# Mutating a nanobody against Kribbella DNA ligase

The target is an ATP-dependent DNA ligase from Kribbella, possibly a single domain of it.

Target sequence: MKHRATREFVIGGVLGPITRPEVVIAGLYRGDDLVIVGRTVPLSPAQSAELGAVLTPAKPGHPWPDEITSKRWGGKDSKKPLTKVEPLVVAEVAADPATQGGQVRHSMRFIRLRPDLTPDDLDQLDS

Starting nanobody, numbered sequentially along the chain: QLQLQESGPGLVKPSETLSLTCTVSGGSISDGYYLWGWIRQPPGKGLEWIGHILLAKFTKYNPSLENRVTISVDTSKNQFSLKLSSVTAADTAVYYCARSPGGRRRSRFSGYRGQGTLVTVSS

Backbone model:
Amino acid sequence: MKHRATREFVIGGVLGPITRPEVVIAGLYRGDDLVIVGRTVPLSPAQSAELGAVLTPAKPGHPWPDEITSKRWGGKDSKKPLTKVEPLVVAEVAADPATQGGQVRHSMRFIRLRPDLTPDDLDQLDS
Amino acid sequence: QLQLQESGPGLVKPSETLSLTCTVSGGSISDGYYLWGWIRQPPGKGLEWIGHILLAKFTKYNPSLENRVTISVDTSKNQFSLKLSSVTAADTAVYYCARSPGGRRRSRFSGYRGQGTLVTVSS
């Protein structure tokens, strides 16, 4: 049996244009709330193109902020525009073993889309 | 204004393939916000989800049926179709096509459905 080296999350947003996303912002539900749980390292050009073909802009009422903080060593923060994505699509991700900077505690690597899953199929966060 | 209409043979012989088409008007099957799916109700039983298609490309099927079912689209006709192979009398049911908003839902396909079409599997 495979051990569980990957996890599934809803794609709730991206950094960069929705047609050529640079980073996936991953979510899970806690009750009815879609919660940001992490982000991927930068996507490859092939991954960016694949996602750009399938992501749908969020309808009004998407709960996430319009910007998210990008933390860096040295304590400097910058805010990046968050492109909100309708939370329809599930992605398989892995922890990124090359995580740097210490402040990026939920950095992950995009593995593949999981169109065989809907958000209903995912584990929920504990309250 | 959205309307979904099932069409196809109402009688199918055992071991053959059940084939139905859903024609959509008042909306587009290419709209990536929605899942487009098939459900059925066997006589005297509750509704059973068969499967759906996401973004006119990605399918998800009921695990109990997945080795026999195919859902496909024809965007030029605004139609999506069901094929269920190797049918038996247990596949006799009223078949509905339906639309569901994507994302997380407590009750999938409780919104817009067609009127349904009875398919009887019989010699």
């Amino acid at each position: 049996m495979k051990h569980r080296a990957t996890r599934e999350f809803v794609i709730g947003g991206v950094l960069g244009p929705i047609t050529r996303p640079e980073v996936v912002i991953a979510g899970l539900y806690r009750g009815d709330d879609l919660v940001i749980v992490g982000r991927t390292v930068p996507l490859s050009p092939a991954q960016s193109a694949e996602l750009g073909a399938v992501l749908t802009p969020a309808k009004p009422g998407h709960p996430w902020p319009d910007e998210i903080t990008s933390k860096r060593w040295g304590g400097k923060d910058s805010k990046k525009p968050l492109t909100k994505v309708e939370p329809l699509v599930v992605a398989e991700v892995a922890a990124d073993p090359a995580t740097q900077g210490g402040q990026v505690r939920h950095s992950m690597r995009f593995i593949r889309l999981r169109p065989d899953l809907t958000p209903d199929d995912l584990d929920q966060l504990d309250s | 204004q959205l309307q979904l209409q099932e069409s196809g043979p109402g009688l199918v012989k055992p071991s053959e393939t059940l084939s139905l088409t859903c024609t959509v008007s008042g909306g587009s099957i290419s709209d990536g916000y929605y899942l487009w799916g098939w459900i059925r109700q066997p006589p005297g039983k509750g509704l059973e989800w068969i499967g759906h298609i996401l973004l006119a490309k990605f399918t998800k099927y009921n695990p109990s049926l997945e080795n026999r079912v195919t859902i496909s689209v024809d965007t030029s006709k605004n139609q999506f179709s069901l094929k269920l192979s190797s049918v038996t009398a247990a596949d006799t049911a009223v078949y509905y096509c339906a639309r569901s908003p994507g994302g997380r839902r407590r009750s999938r396909f409780s919104g817009y459905r067609g009127q349904g079409t009875l398919v009887t599997v019989s010699s």

However plausible they look, the structures and binding effects described here are computed, and none has been measured.

## Design 1: R105H

R105H, in CDR3, gives a better predicted binder and becomes the incumbent. Arginine and histidine both hydrogen-bond to target D120 through their backbone, so the contacts do not explain the gain.

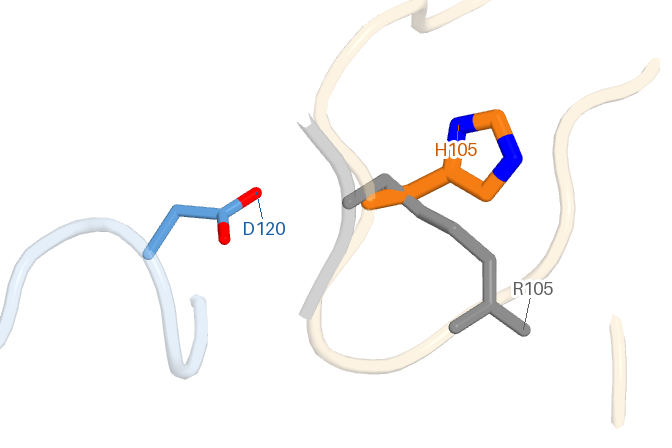
R105H beside target D120, with the old side chain in gray, the new one in orange and the target in blue. Throughout, dashed lines are the polar contacts of just the one model drawn; some don't hold up in repeat predictions, and the text doesn't count them.

## Design 2: L35Y

The predicted effect of L35Y in CDR1 is positive, and the mutation is kept. Leucine has no steady partner, whereas tyrosine lies against target L88 and T118 and hydrogen-bonds to the L88 backbone. Its longer reach and hydroxyl may help seat the loops, since binder G32, L54 and G103 also gain contacts with target T56, L88 and P87, respectively.

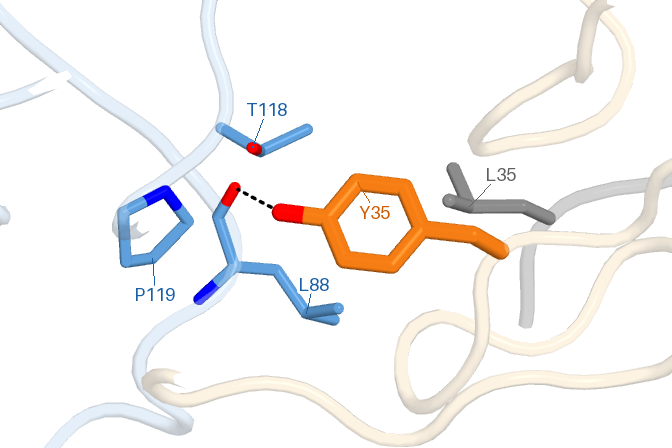
L35Y with target L88, T118 and P119.

## Design 3: Y33G and H105R

Combining Y33G in CDR1 with the reversion H105R lowers predicted affinity. Binder Y33 rests against target T56, K59 and E86 and hydrogen-bonds to the P57 backbone; glycine only grazes this patch. Binder R105 scarcely reaches target D120, which trades a salt bridge with binder R108 for one with R104. Binder G103 also loses its bond to target P87. Either mutation could be responsible.

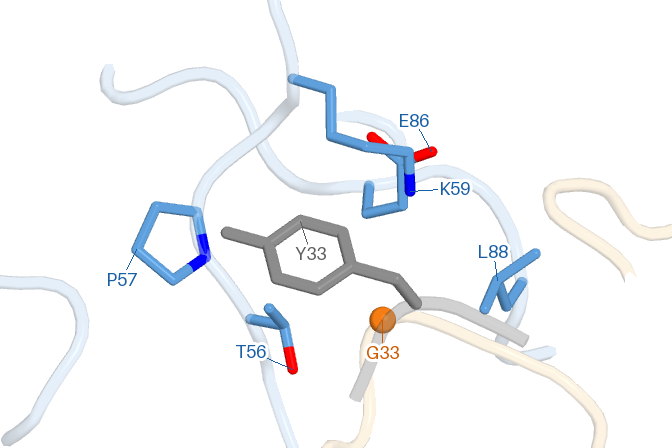
Y33G with target T56, P57, K59, E86 and L88.

## Design 4: Y33G and F58Y

Paired with F58Y in CDR2, Y33G yields a better predicted binder, and both enter the incumbent. The ring contacts at position 33 give way to a backbone hydrogen bond with target K59, while the backbone of binder G102 bonds to target E86. Binder Y58 keeps phenylalanine's contact with target P115 but loses V54. Removing a ring may let the main chain approach, though neither mutation's contribution is isolated.

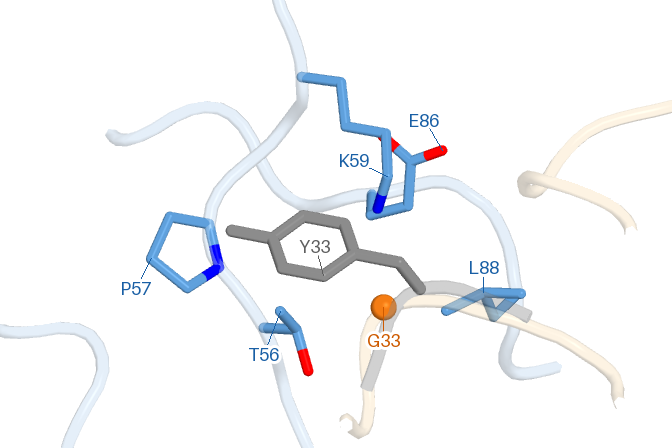
Y33G near target K59, T56 and E86.

## Design 5: A56Q and K60Y

With A56Q and K60Y in CDR2, predicted affinity is far lower. In the incumbent, A56 has no steady contact, but K60 forms a salt bridge with target D121, hydrogen-bonds to the D116 backbone and touches T118. The variant cannot be placed reliably on the target, so its contacts are unknown.

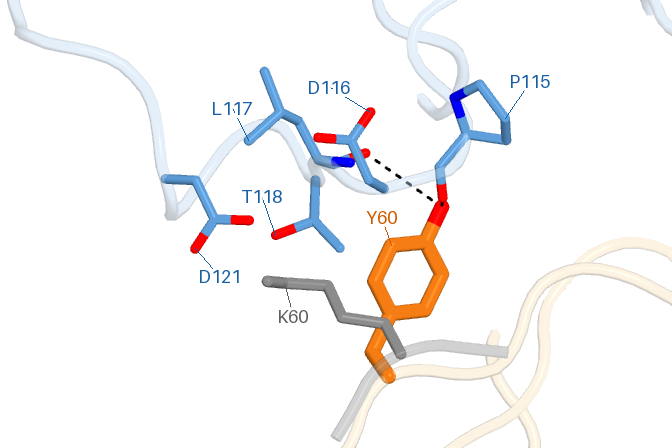
K60Y with target P115 through T118 and D121.

## Design 6: K57R and K60Y

K57R together with K60Y makes a much poorer predicted binder, again without a trustworthy pose. Binder K57 has no regular partner on the target, and arginine preserves its charge. Suspicion therefore falls on K60Y, the mutation shared with the previous design.

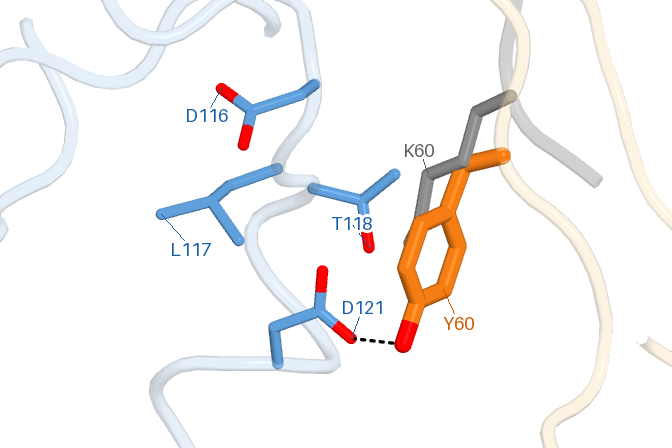
K60Y with target D116, L117, T118 and D121.

## Design 7: K60Y

On its own, K60Y has a strongly negative predicted effect and is enough to leave the complex uncertain. A flexible, positively charged lysine probably suits the acidic stretch around target D116 and D121. Tyrosine is bulky and neutral, and cannot replace the salt bridge.

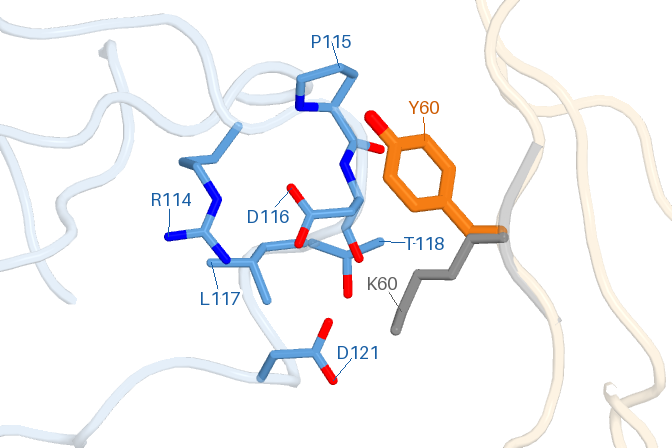
K60Y laid onto the incumbent's pose, near target D116, T118 and D121.

## Design 8: R104M

Predicted affinity is much lower with R104M in CDR3. Binder R104 lies along target Y29 and Q124, hydrogen-bonds to Q124 and the G31 backbone, and pairs with the charge of D120. The methionine variant has no dependable pose, which suggests that a long side chain without a polar tip is insufficient here.

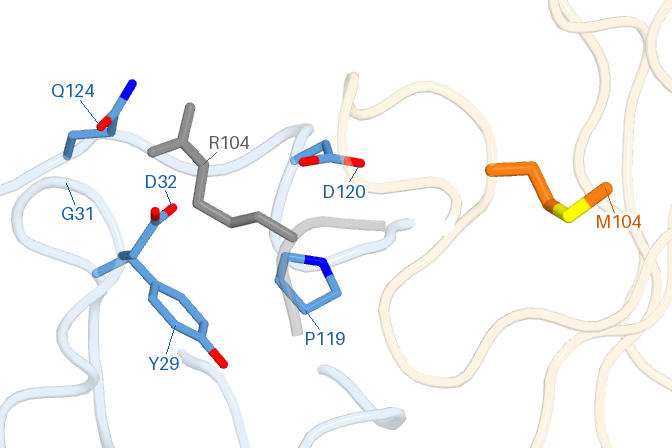
R104M laid onto the incumbent's pose, near target Y29, G31, D120 and Q124.

## Design 9: L55A and A56Q

The CDR2 pair L55A and A56Q gives higher predicted affinity, and both are carried forward. Alanine touches target V54 as leucine does, while position 56 still has no steady partner. Binder Y58 gains contacts with target V54 and L113, perhaps because a smaller neighbor leaves it room. The gain comes despite lost hydrogen bonds from binder K60 to target D116 and from binder G102 to target E86, and cannot be assigned to either mutation alone.

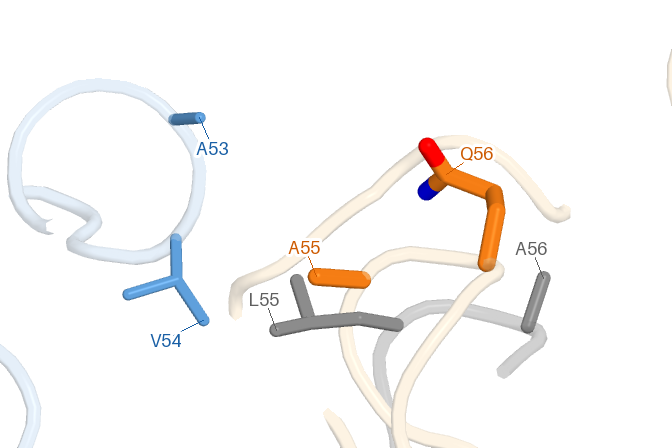
L55A and A56Q with target A53 and V54.

## Design 10: Y35F

Y35F makes a poorer predicted binder. The ring still meets target L88 and T118, but without the hydroxyl the bond to the L88 backbone disappears. Binder G33 and K60 lose contacts too. Tyrosine's advantage thus seems to involve its hydrogen bond as well as its size.

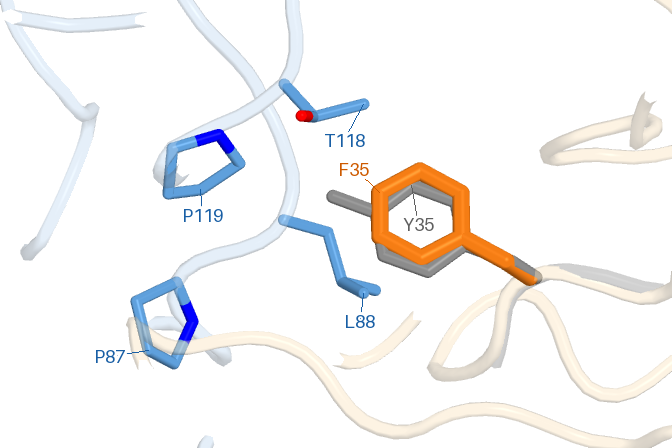
Y35F with target P87, L88, T118 and P119.

## Design 11: R104Y

For R104Y, the predicted effect is negative. Tyrosine preserves the packing against target Y29 and Q124 and the hydrogen bond to Q124, and also touches D120. It misses the target G31 backbone, however, and appears to be only a partial substitute for arginine with its several hydrogen-bond donors.

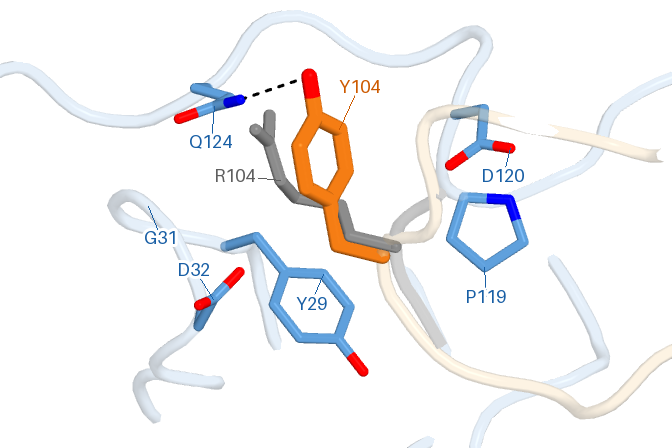
R104Y with target Y29, G31, D120 and Q124.

## Design 12: G103I

G103I in CDR3 leaves predicted affinity far lower. Glycine makes a main-chain hydrogen bond with the backbone of target P87; isoleucine instead presses against target H62 and P87. The branched side chain probably holds the backbones apart. Binder D31 gains a salt bridge with target K59, but binder G33, Y58 and K60 each lose a contact.

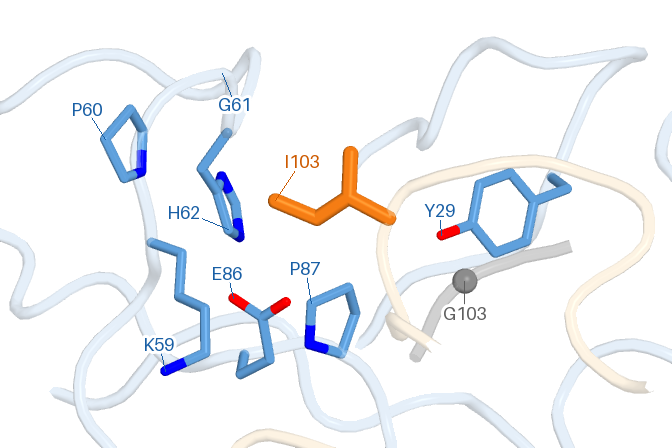
G103I with target K59, H62 and P87.

## Design 13: Y35F and R104K

Together, Y35F and R104K produce a much poorer predicted binder. Phenylalanine again lacks the bond to target L88. Lysine stays against target Y29 and Q124, but bonds to the D120 and L122 backbones in place of G31 and Q124. Because Y35F alone costs less, positive charge at 104 seems unable to stand in for arginine's geometry.

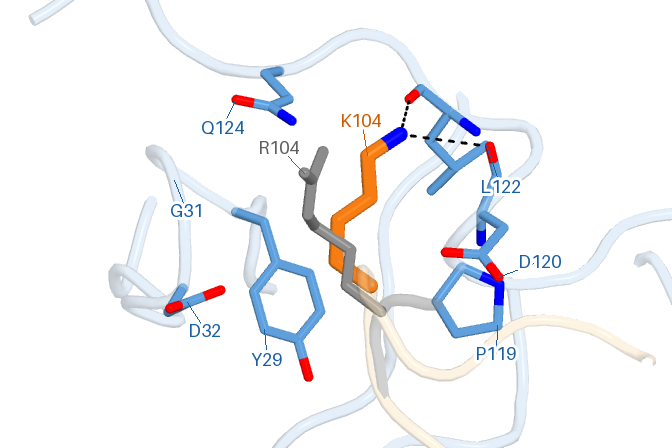
R104K with target Y29, G31, D120, L122 and Q124.

## Design 14: K60V and H105Y

The predicted effect of K60V with H105Y is negative. Valine touches target P115 and D116 but gives up L117, T118 and the salt bridge to D121. Binder Y105 retains the backbone bond to target D120. Losing lysine is the likelier cause, although the two mutations are not separated.

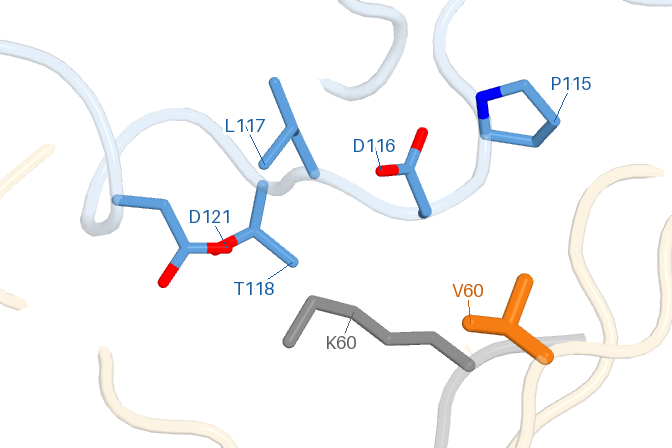
K60V with target P115 through T118 and D121.

## Design 15: T59S and R106S

T59S in CDR2 and R106S in CDR3 lower predicted affinity. Position 59 only brushes target P115 either way. Binder S106 hydrogen-bonds to target D120, which arginine hardly reaches, and the backbone bond to D120 passes from binder H105 to S107. Meanwhile, binder K60 loses target L117 and T118. The new bonds may come at the price of a poorer fit elsewhere.

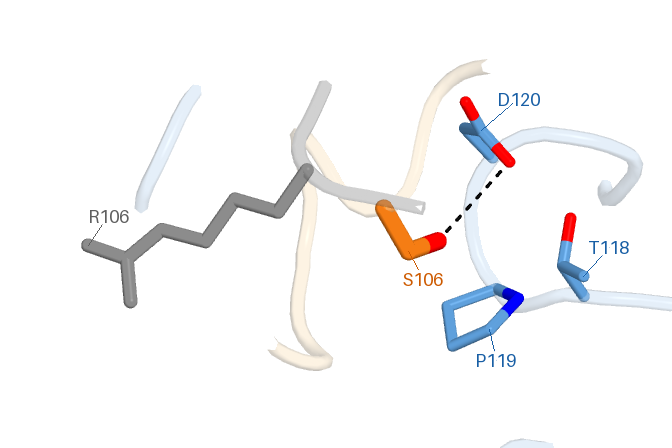
R106S with target T118, P119 and D120.

## Design 16: G33H and G102E

G33H in CDR1 with G102E in CDR3 has a strongly negative predicted effect. Histidine exchanges glycine's backbone bond to target K59 for the contacts once made by binder Y33. Glutamate forms a salt bridge with target K59, where binder G102 only skims the surface. Yet binder G103 and R104 lose their hydrogen bonds to target P87 and Q124, suggesting that the added bulk displaces CDR3.

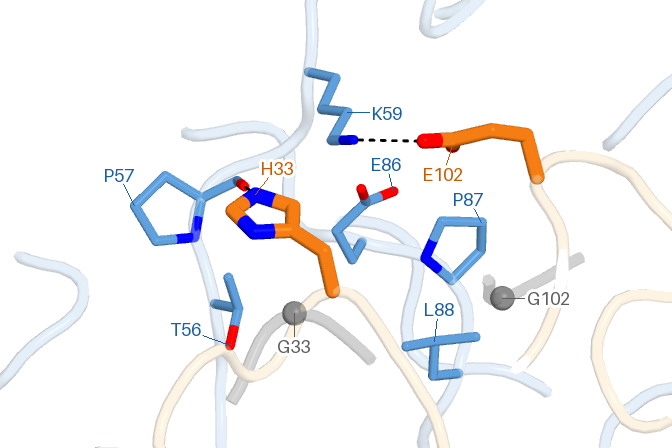
G33H and G102E with target T56, P57, K59, E86 and P87.

## The final design

Design 9 is the best overall and a far better predicted binder than the start. It carries Y33G, L35Y, L55A, A56Q, F58Y and R105H, and its interface is modelled with confidence.

Final sequence: QLQLQESGPGLVKPSETLSLTCTVSGGSISDGGYYWGWIRQPPGKGLEWIGHILAQKYTKYNPSLENRVTISVDTSKNQFSLKLSSVTAADTAVYYCARSPGGRHRSRFSGYRGQGTLVTVSS

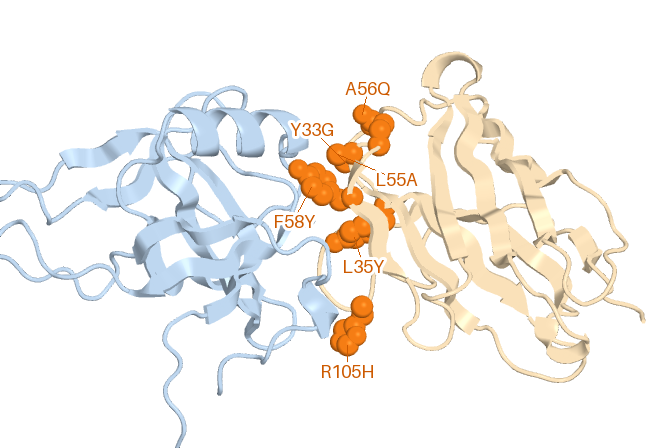
The final complex, with the target in pale blue, the binder in pale orange and the side chains that differ from the start as orange spheres.

## What this target wants

The predictions favor three binder side chains that combine packing with a polar contact. Tyrosine at 35 reaches the backbone of target L88, lysine at 60 pairs with target D121, and arginine at 104 lies against target Y29 while bonding to G31 and Q124.

Around them, the predictions favor glycine at binder position 103, against the target P87 backbone, and histidine over arginine at 105. Small residues at binder positions 33, 55 and 102, and tyrosine at 58 on the target's hydrophobic V54, L113 and P115 patch, are supported only by paired mutations.

The changes to avoid are replacing the three anchoring side chains, even with close relatives, and crowding the interface glycines. In these models, a new salt bridge or hydrogen bond is no guarantee of improvement when established contacts are lost to make it.